User: The target is a polymerase nucleotidyl transferase domain-containing protein from Brevibacterium, or possibly one domain of it. Its sequence is: MRSEAESEMLRLVRSHASELIDSLAELGGRDISVFGSVARGEDGPDSDVDLLVDLDESVGLFRLLEMRAVAEQILGRKVDVIPRRDLKAEVLEAALLDEYRL

The starting binder is an antibody Fv, with heavy (HC) and light (LC) chains each numbered sequentially: VH: QVQLQQPGAELVKPGASVKLSCKASGYTFTDYAMNWVKQRPGQGLEWIGNVFVRTLIINYNEKFKNKATLTVDTSSSTAYMQLSSLTSDDSAFYYCVRSDDDTLAYWGQGTLVTVSA VL: EIVMTQAAPSVPVTPGESVSISCRSSKSLLYGDGYTYLNWFLQRPGQSPQLLIYRVSNRDSGVPDRFSGSGSETAFTLRTSRVEAEDVGVYYCMQTVDFPFTFGSGTKLELK

Predicted starting complex, target first:
């Protein structure tokens, strides 16, 4: 029951990091991090992957939905794409404590 | 001006397929998702699916995954939906709808598909 | 799938009357960006649906200010303060936070 073996989901994300970075950059997403249960090594087989991103000024909901869809296609599992600019400071501070930068 | 042009009607036989067109103008076709919505006469609205035209990612409502096939032709700014194995349950208005940043903002006039023996 | 419920299938109205139309969602419509994505459409007889309200309370361009929207993550209300003849039609709520996008069953506003 150790975190090294439990990093399987983080390994999956890391193995696709270049594709994620490039694909999301085309949609206006930058500086991608993994956070939440996957970043802490607390993920289960059904855990969502939570991505923290910076957005270009013009990105709205449908571009975010497109980013989620692209990331889900790349990773083969559910993904949430969360903008840093929209998190309250205390929530962002907590997320940054355990983030894994891509 | 954003315009979505759809043919007014299609009369088809049961068991056949039909390919509905939606010609877009007045905006950059690849910048927005194109959605399709079904409405049986006198009834409510059902989202069929969409295409994110830039990435060509297609999202289907599971209910329609084996009925509808969504494609786009960027050279002609035209979205298509093919409906297969038509039955009387497929008789409906079909709208193409362009998203904006938040929701389904721009609607075509709809195509009435009538499936009749 | 997020279920959108409009409990009233129709509301008969007299011109000048104020009316409210309710909508509930089976899950929160608050998205990770901090906005709530509940939209309202009006479909007048023989026409395509028309966007009225986006993000709970924002009127689309050209929508009269007698229309207002309110609500929170799962419970929403569309209100018109003075019904006019042009307001006759079917009102649909709709969510865009998750696929499949889903509509309420509609509430028909009918003149008496």
């Amino acid at each position: 029951m150790r975190s090294e073996a439990e990093s399987e989901m983080l390994r999956l994300v890391r193995s696709h990091a270049s594709e994620l970075i490039d694909s999301l950059a085309e949609l206006g997403g930058r500086d991608i991090s993994v956070f939440g249960s996957v970043a802490r090594g607390e993920d289960g087989p059904d855990s969502d992957v939570d991505l923290l991103v910076d957005l270009d000024e013009s990105v709205g909901l449908f571009r975010l939905l497109e980013m989620r869809a692209v990331a889900e296609q790349i990773l083969g599992r559910k993904v949430d794409v969360i903008p840093r600019r929209d998190l309250k400071a205390e929530v962002l501070e907590a997320a940054l404590l355990d983030e894994y930068r891509l | 001006q954003v315009q979505l042009q759809q043919p007014g009607a299609e009369l088809v036989k049961p068991g056949a397929s039909v390919k509905l067109s939606c010609k877009a103008s007045g905006y950059t076709f690849t910048d927005y998702a194109m959605n399709w919505v079904k409405q049986r006469p006198g009834q409510g609205l059902e989202w069929i699916g969409n295409v994110f035209v830039r990435t060509l990612i297609i999202n289907y409502n599971e209910k329609f995954k084996n009925k509808a096939t969504l494609t786009v032709d960027t050279s002609s700014s035209t979205a298509y939906m093919q409906l297969s194995s038509l039955t009387s349950d497929d008789s409906a208005f079909y709208y193409c709808v362009r998203s904006d940043d938040d929701t389904l903002a721009y609607w075509g006039q709809g195509t009435l598909v009538t499936v009749s023996a | 799938e997020i279920v959108m419920t409009q409990a009233a299938p129709s509301v008969p109205v007299t011109p000048g009357e104020s009316v409210s139309i309710s909508c509930r969602s089976s899950k929160s419509l608050l998205y990770g960006d901090g906005y709530t994505y509940l939209n309202w459409f009006l479909q007048r007889p023989g026409q395509s649906p028309q966007l009225l309200i986006y993000r709970v309370s924002n009127r689309d361009s050209g929508v009269p200010d007698r229309f207002s929207g309110s609500g929170s993550e799962t419970a929403f209300t569309l209100r018109t303060s003075r019904v006019e003849a042009e307001d006759v039609g079917v009102y649909y709520c709709m969510q865009t936070v998750d696929f499949p996008f889903t509509f309420g069953s509609g509430t028909k506003l009918e003149l008496k």

Where does it sit?

Expert: Mainly along the target helix from Leu61 to Val70. HC Phe52, LC Tyr31, LC Tyr37 and LC Phe101 cover a greasy patch of target Leu61, Phe62 and Leu65, while HC Thr55 hydrogen-bonds to target Glu66. All structures and binding effects here are computed, not measured. Each trial is compared with the parent, the best design so far.

User: Does HC Thr103Met strengthen or weaken the complex?

Expert: It is predicted to weaken it greatly. This CDR-H3 threonine grazes target Phe62, whereas methionine finds no lasting contact. LC Tyr31 also leaves target Leu61 and Leu65 for Arg68 and Val81, so the longer side chain may disturb the surrounding fit.

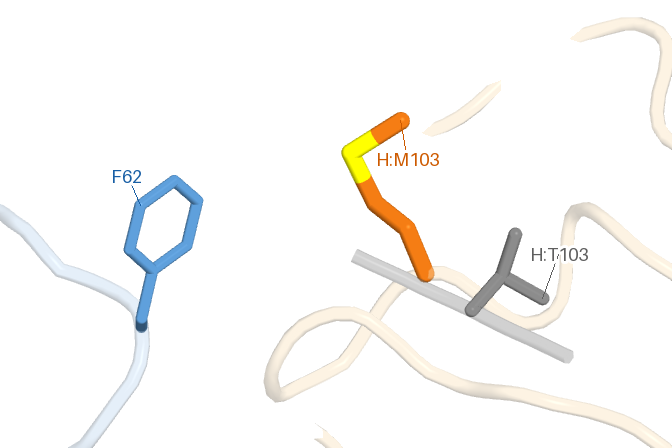
HC Thr103Met near target Phe62, with the old side chain gray, the new one orange and target residues blue. Throughout, dashed lines are the polar contacts of just the one model drawn; the text goes by what most predictions agree on, which may be fewer bonds.

User: Tag the LC Gly32Leu variant as better, worse or a tie.

Expert: Better, by prediction, and it becomes the parent. Glycine in CDR-L1 only skims target Ile82, Pro83 and Asp86. Leucine rests against target Asp80, probably adding buried surface where there was no side chain.

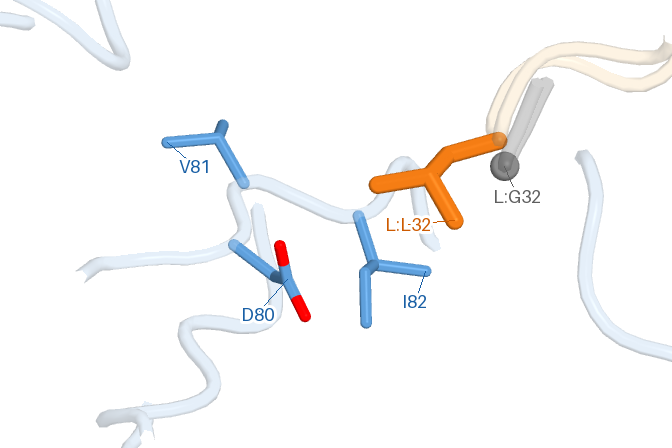
LC Gly32Leu with target Asp80, Val81 and Ile82.

User: Would the binder bind better or worse after LC Tyr37Pro?

Expert: Much worse, the predictions say. Both residues touch target Leu61, but HC Phe52 loses target Phe62 and LC Tyr31 loses target Leu65. Proline removes an aromatic ring and constrains the backbone, which may distort CDR-L1.

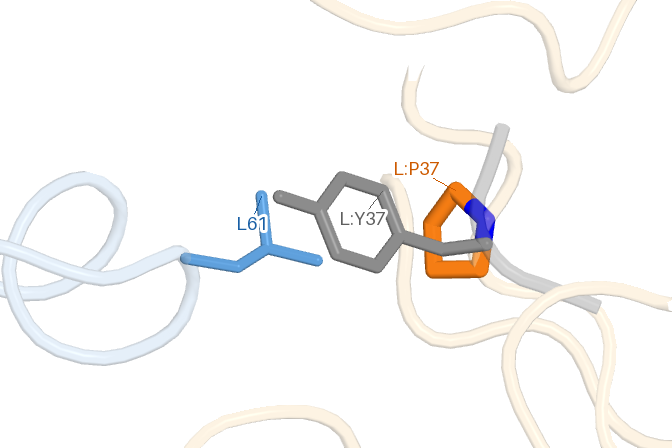
LC Tyr37Pro with target Leu61.

User: Does LC Tyr31Trp strengthen the complex or weaken it?

Expert: It weakens the modelled complex sharply. Tyrosine spans target Leu61, Leu64 and Leu65. Tryptophan misses Leu65, and neighbouring LC Leu32 and Asp33 lose contacts too, suggesting that the larger ring displaces the loop.

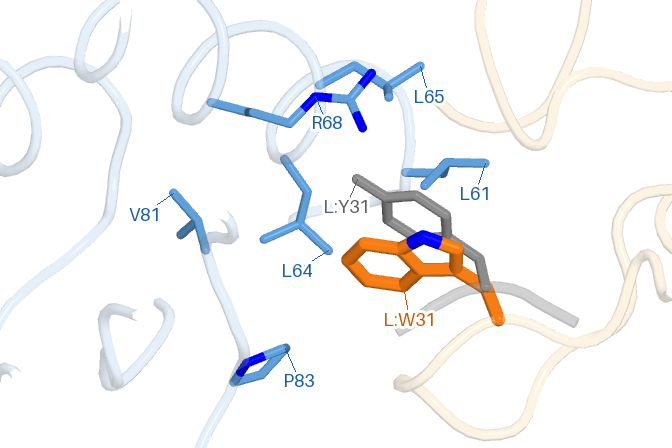
LC Tyr31Trp with target Leu61, Leu64, Leu65, Arg68, Val81 and Pro83.

User: Is HC Ala33Tyr better, worse or a tie?

Expert: Worse, as computed. This CDR-H1 alanine hardly reaches target Phe62, while tyrosine hydrogen-bonds to target Glu66 and the backbone of Phe62 and Arg63. However, the pose shifts, and HC Phe52 comes off target Phe62, Leu65 and Glu66. The new bonds apparently cannot repay the lost packing.

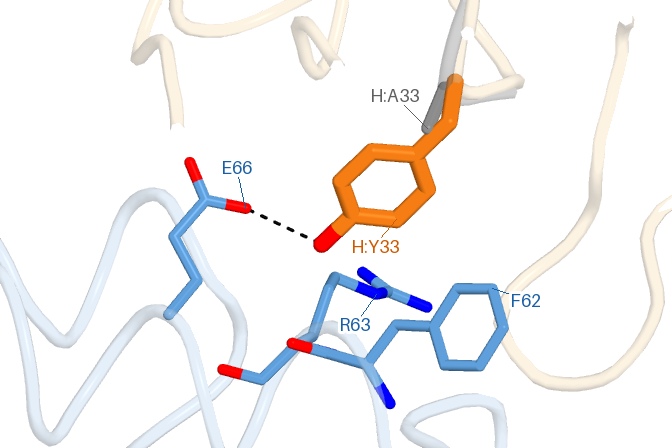
HC Ala33Tyr with target Phe62, Arg63 and Glu66, the old binder overlaid on the new pose.

User: Would binding be better or worse with HC Asp101Arg?

Expert: Better, in the prediction, so this is the new parent. Either CDR-H3 residue lies against target Gly60 and makes backbone-to-backbone hydrogen bonds with Leu61 and Phe62. The gain is next door, where HC Asp102 now bonds to the target's Leu61 backbone. Breaking up a run of aspartates may help the loop settle.

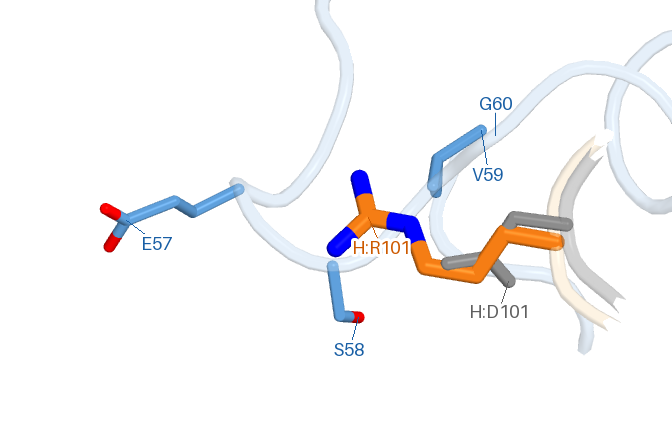
HC Asp101Arg with target Glu57, Ser58, Val59 and Gly60.

User: Does LC Leu38Ser strengthen or weaken binding?

Expert: Neither, by prediction, so the parent stays. This CDR-L1 position has no stable target contact with either side chain. LC Thr96 picks up target Phe62, without evident benefit.

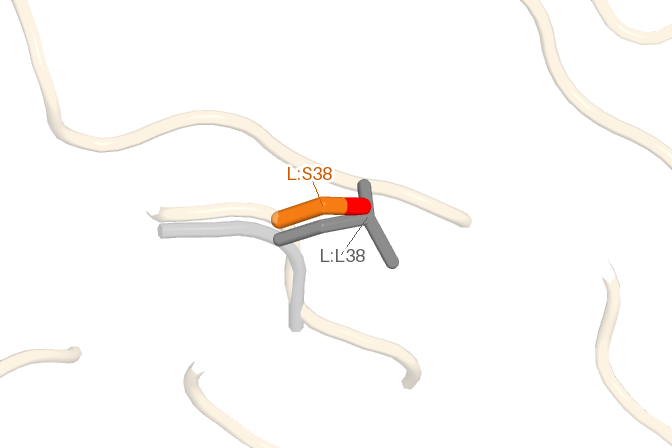
LC Leu38Ser, with no target residue near enough to draw.

User: Which tag fits HC Phe52His: better, worse or tie?

Expert: Worse, by a large predicted margin. In CDR-H2, phenylalanine lies across target Phe62, Leu65 and Glu66. With histidine, the binder cannot be placed reliably. A smaller, more polar ring probably suits this hydrophobic surface poorly.

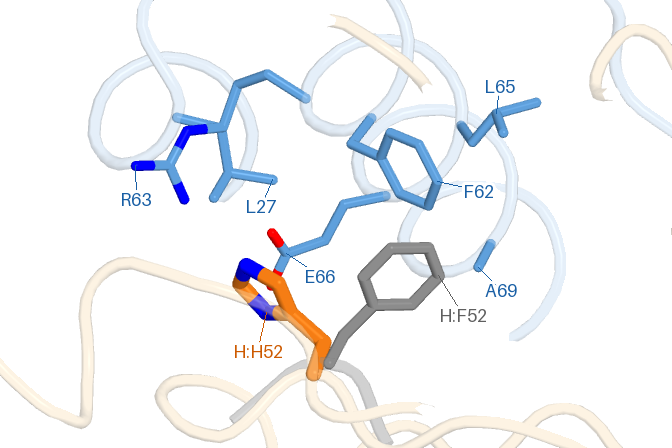
HC Phe52His overlaid on the parent's pose, with target Leu27, Phe62, Arg63, Leu65, Glu66 and Ala69.

User: Would it bind better or worse with HC Phe52Leu, HC Thr55Asn, HC Asp100Ser and LC Tyr31Ile together?

Expert: Far worse, it is predicted. The swaps remove aromatic rings from the greasy patch, replace the threonine bonded to target Glu66, and alter an aspartate grazing target Phe62. No dependable pose emerges, and the blame cannot be divided.

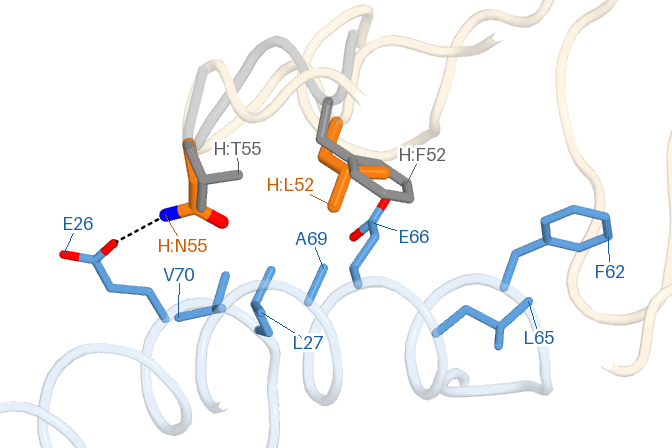
HC Thr55Asn and Phe52Leu with target Glu26, Leu27, Phe62, Leu65, Glu66, Ala69 and Val70.

User: Does HC Ser99Glu strengthen or weaken the complex?

Expert: It is expected to do neither, and the parent stays. Both CDR-H3 side chains touch target Phe62. HC Arg101 loses its backbone bonds to target Leu61 and Phe62, while HC Asp102 gains packing against Leu61, perhaps compensating.

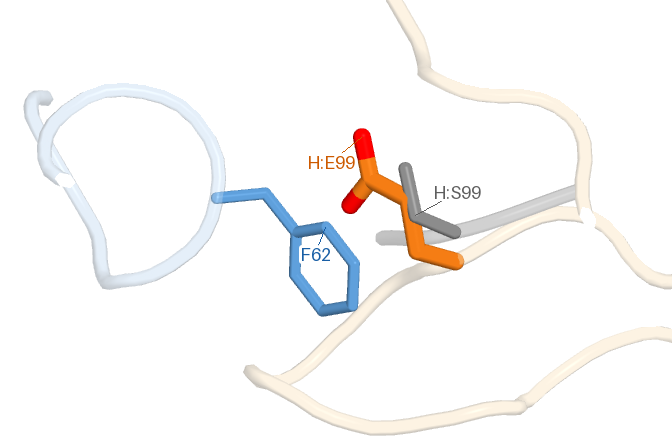
HC Ser99Glu with target Phe62.

User: Tag the combination of HC Val53Pro, LC Asp33Ile, LC Asp60Phe and LC Phe99Tyr.

Expert: Better, as modelled, and all are carried forward. LC Asp33 touches target Leu64 and Pro83. Isoleucine instead lies along target Asp86, Leu87 and Lys88, with a backbone-to-backbone bond to Asp86. LC Tyr31 and Leu32 also reach that target aspartate, so removing a nearby negative charge may help.

In CDR-L3, LC Tyr99 settles against target Leu65, which phenylalanine only brushes. HC 53 and LC 60 make no lasting contact before or after. There are losses too: HC Phe52 leaves target Leu65, and LC Tyr31 leaves target Leu61. No single swap can take the credit.

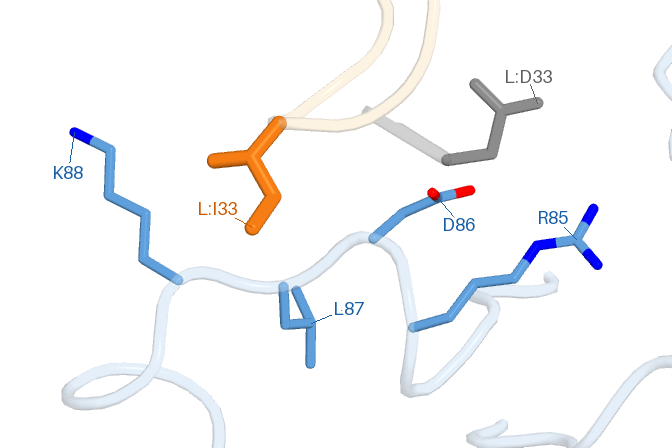
LC Asp33Ile with target Arg85, Asp86, Leu87 and Lys88, the old binder overlaid on the new pose.

User: Would the binder do better or worse after HC Ser99Ile?

Expert: Much worse, by prediction. Isoleucine still touches target Phe62, but HC Arg101 loses target Gly60 and the hydrogen bonds it makes in this parent to the backbone of target Glu57 and Val59. Since glutamate is tolerated in the earlier parent, branching or greasiness may unsettle CDR-H3 more than length does.

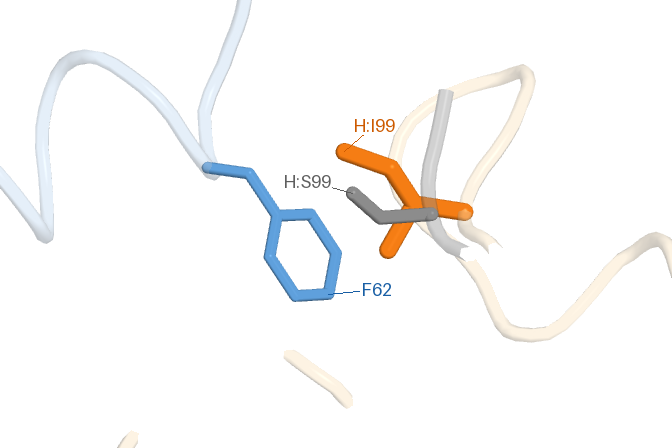
HC Ser99Ile with target Phe62.

User: Does LC Phe101Ile strengthen or weaken the complex?

Expert: Neither, as computed, so phenylalanine stays. Isoleucine in CDR-L3 keeps target Phe62 but gives up Leu65, while LC Thr96 gains target Phe62. A smaller hydrophobic side chain seems sufficient here.

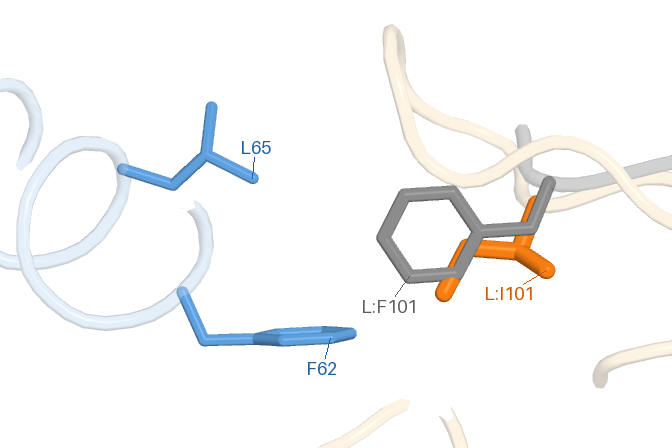
LC Phe101Ile with target Phe62 and Leu65.

User: Better, worse or tie for HC Phe52Trp?

Expert: Worse, the predictions indicate. Tryptophan keeps target Phe62 and Glu66, but HC Thr55 loses its hydrogen bond to target Glu66 and its packing against Glu66 and Val70. The bulkier ring may lift CDR-H2 off the helix.

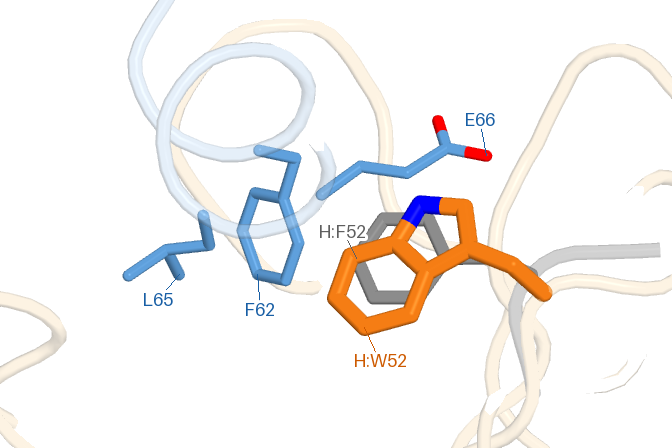
HC Phe52Trp with target Phe62, Leu65 and Glu66.

User: Would binding be better or worse after HC Thr103Asn?

Expert: Neither; it is expected to be similar, and the parent stays. Asparagine, like threonine, just brushes target Phe62. LC Tyr31 trades target Asp86 for Leu61 and Leu65. Considering methionine's result, this position seems to prefer compact polar residues.

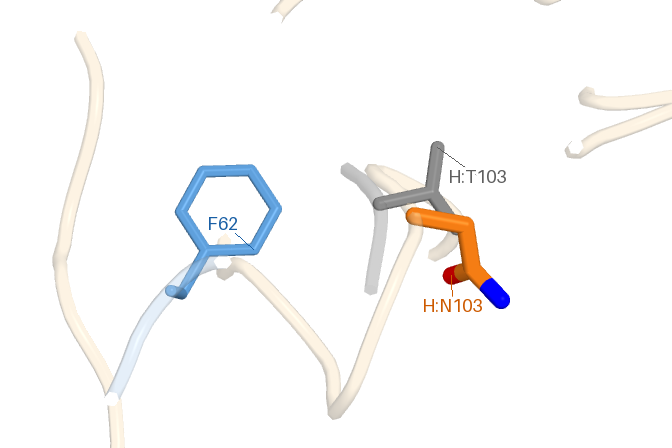
HC Thr103Asn with target Phe62.

User: Do HC Phe52Tyr, HC Ser99Leu, LC Tyr31His and LC Tyr37Arg together strengthen or weaken the complex?

Expert: They are predicted to weaken it severely. In the parent, the HC residues touch target Phe62, LC Tyr31 covers target Leu64, Pro83 and Asp86, and LC Tyr37 meets target Leu61. Added polarity and charge may suit this largely greasy surface badly, but the variant has no trustworthy pose to show which swap matters.

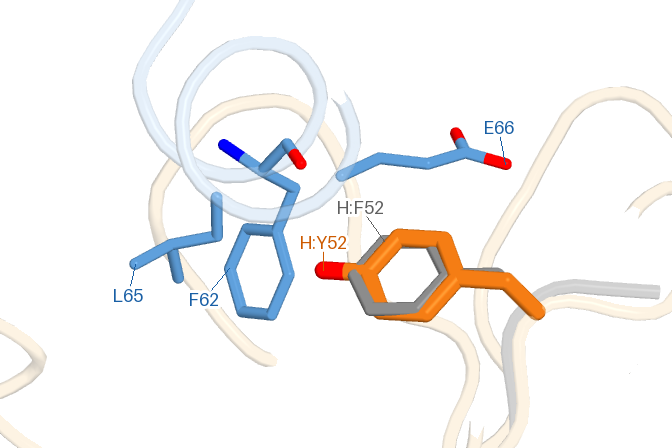
HC Phe52Tyr overlaid on the parent's pose, with target Phe62, Leu65 and Glu66.

User: What tag goes on HC Ser99Trp with LC Ile33Tyr, LC Tyr99Met and LC Phe101Ile?

Expert: Worse, and greatly so in the prediction. HC Trp99 reaches beyond target Phe62 to Leu61 and Leu65, and LC Met99 keeps target Leu65, but LC Ile101 loses its hold. LC Tyr33 trades target Leu87 and Lys88 for Leu55, Val59 and Arg85, while LC Tyr31 and Leu32 leave target Asp86. The added bulk may rearrange the interface, though no swap is isolated.

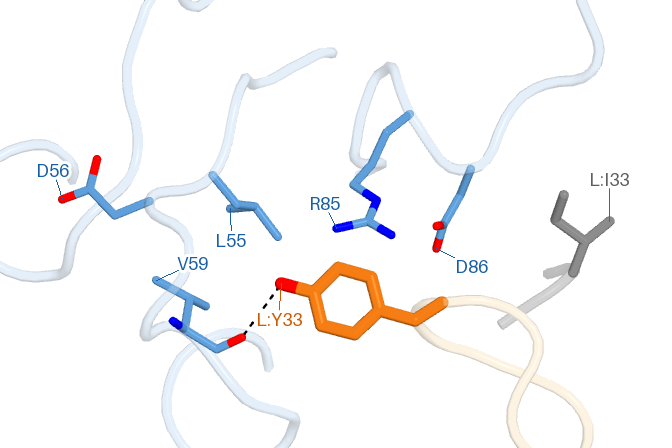
LC Ile33Tyr with target Leu55, Asp56, Val59, Arg85 and Asp86, the old binder overlaid on the new pose.

User: Would it bind better or worse with HC Asp100Ile, HC Asp102Ile, LC Tyr99Arg and LC Phe101His?

Expert: Far worse, by prediction. CDR-H3 loses the aspartate skimming target Phe62 and the one bonded to the target's Leu61 backbone. CDR-L3 gets charged or polar groups where it covers target Phe62 and Leu65. Any of these could hurt, and the pose is too uncertain to say which.

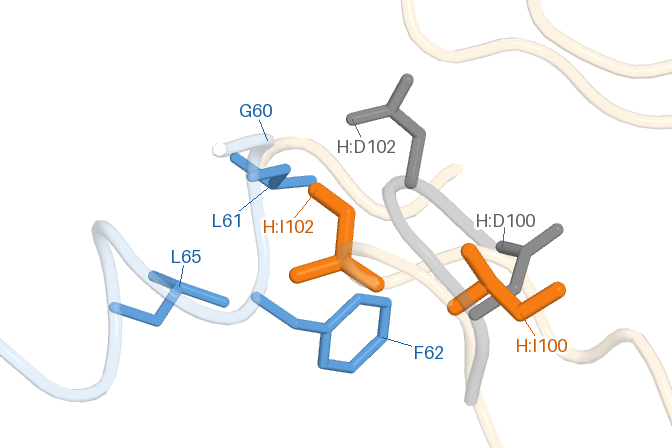
HC Asp102Ile and Asp100Ile overlaid on the parent's pose, with target Gly60, Leu61, Phe62 and Leu65.

User: Which design is best overall?

Expert: The one carrying HC Val53Pro and Asp101Arg with LC Gly32Leu, Asp33Ile, Asp60Phe and Phe99Tyr. It is predicted to bind far better than the start, with a confidently modelled interface. Its sequence is: VH: QVQLQQPGAELVKPGASVKLSCKASGYTFTDYAMNWVKQRPGQGLEWIGNVFPRTLIINYNEKFKNKATLTVDTSSSTAYMQLSSLTSDDSAFYYCVRSDRDTLAYWGQGTLVTVSA VL: EIVMTQAAPSVPVTPGESVSISCRSSKSLLYLIGYTYLNWFLQRPGQSPQLLIYRVSNRFSGVPDRFSGSGSETAFTLRTSRVEAEDVGVYYCMQTVDYPFTFGSGTKLELK

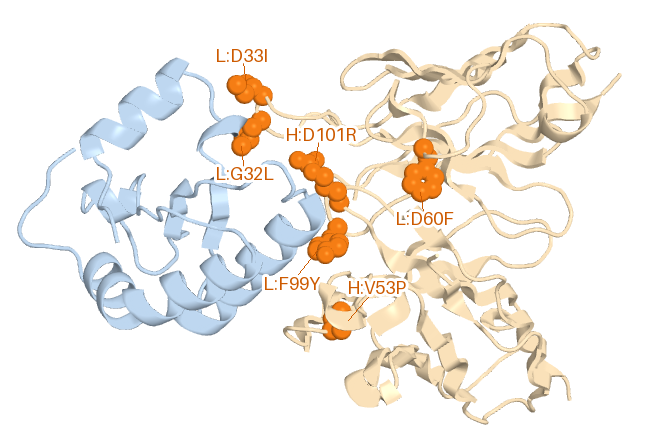
The final complex, with the target pale blue, the binder pale orange and side chains that differ from the start as orange spheres.

User: What does this target want from a binder?

Expert: The predictions favor closely fitted hydrophobic cover over target Leu61, Phe62, Leu64 and Leu65. That means phenylalanine at HC 52, tyrosines at LC 31 and 37, and phenylalanine or isoleucine at LC 101, with LC Tyr99 also contributing contact.

Around that core, they favor HC Thr55 bonding to target Glu66, and HC Arg101 and Asp102 bonding to the target backbone between Glu57 and Phe62. Near target Asp86, they favor leucine at LC 32 and, with evidence only from a combined trial, isoleucine at LC 33.

They argue against larger rings at HC 52 or LC 31, histidine at HC 52, proline at LC 37, and tyrosine at HC 33. HC 99 and 103 fare best as polar residues, so avoid bulky greasy side chains there. Extra contacts seem to help little when they displace the ones already holding the helix.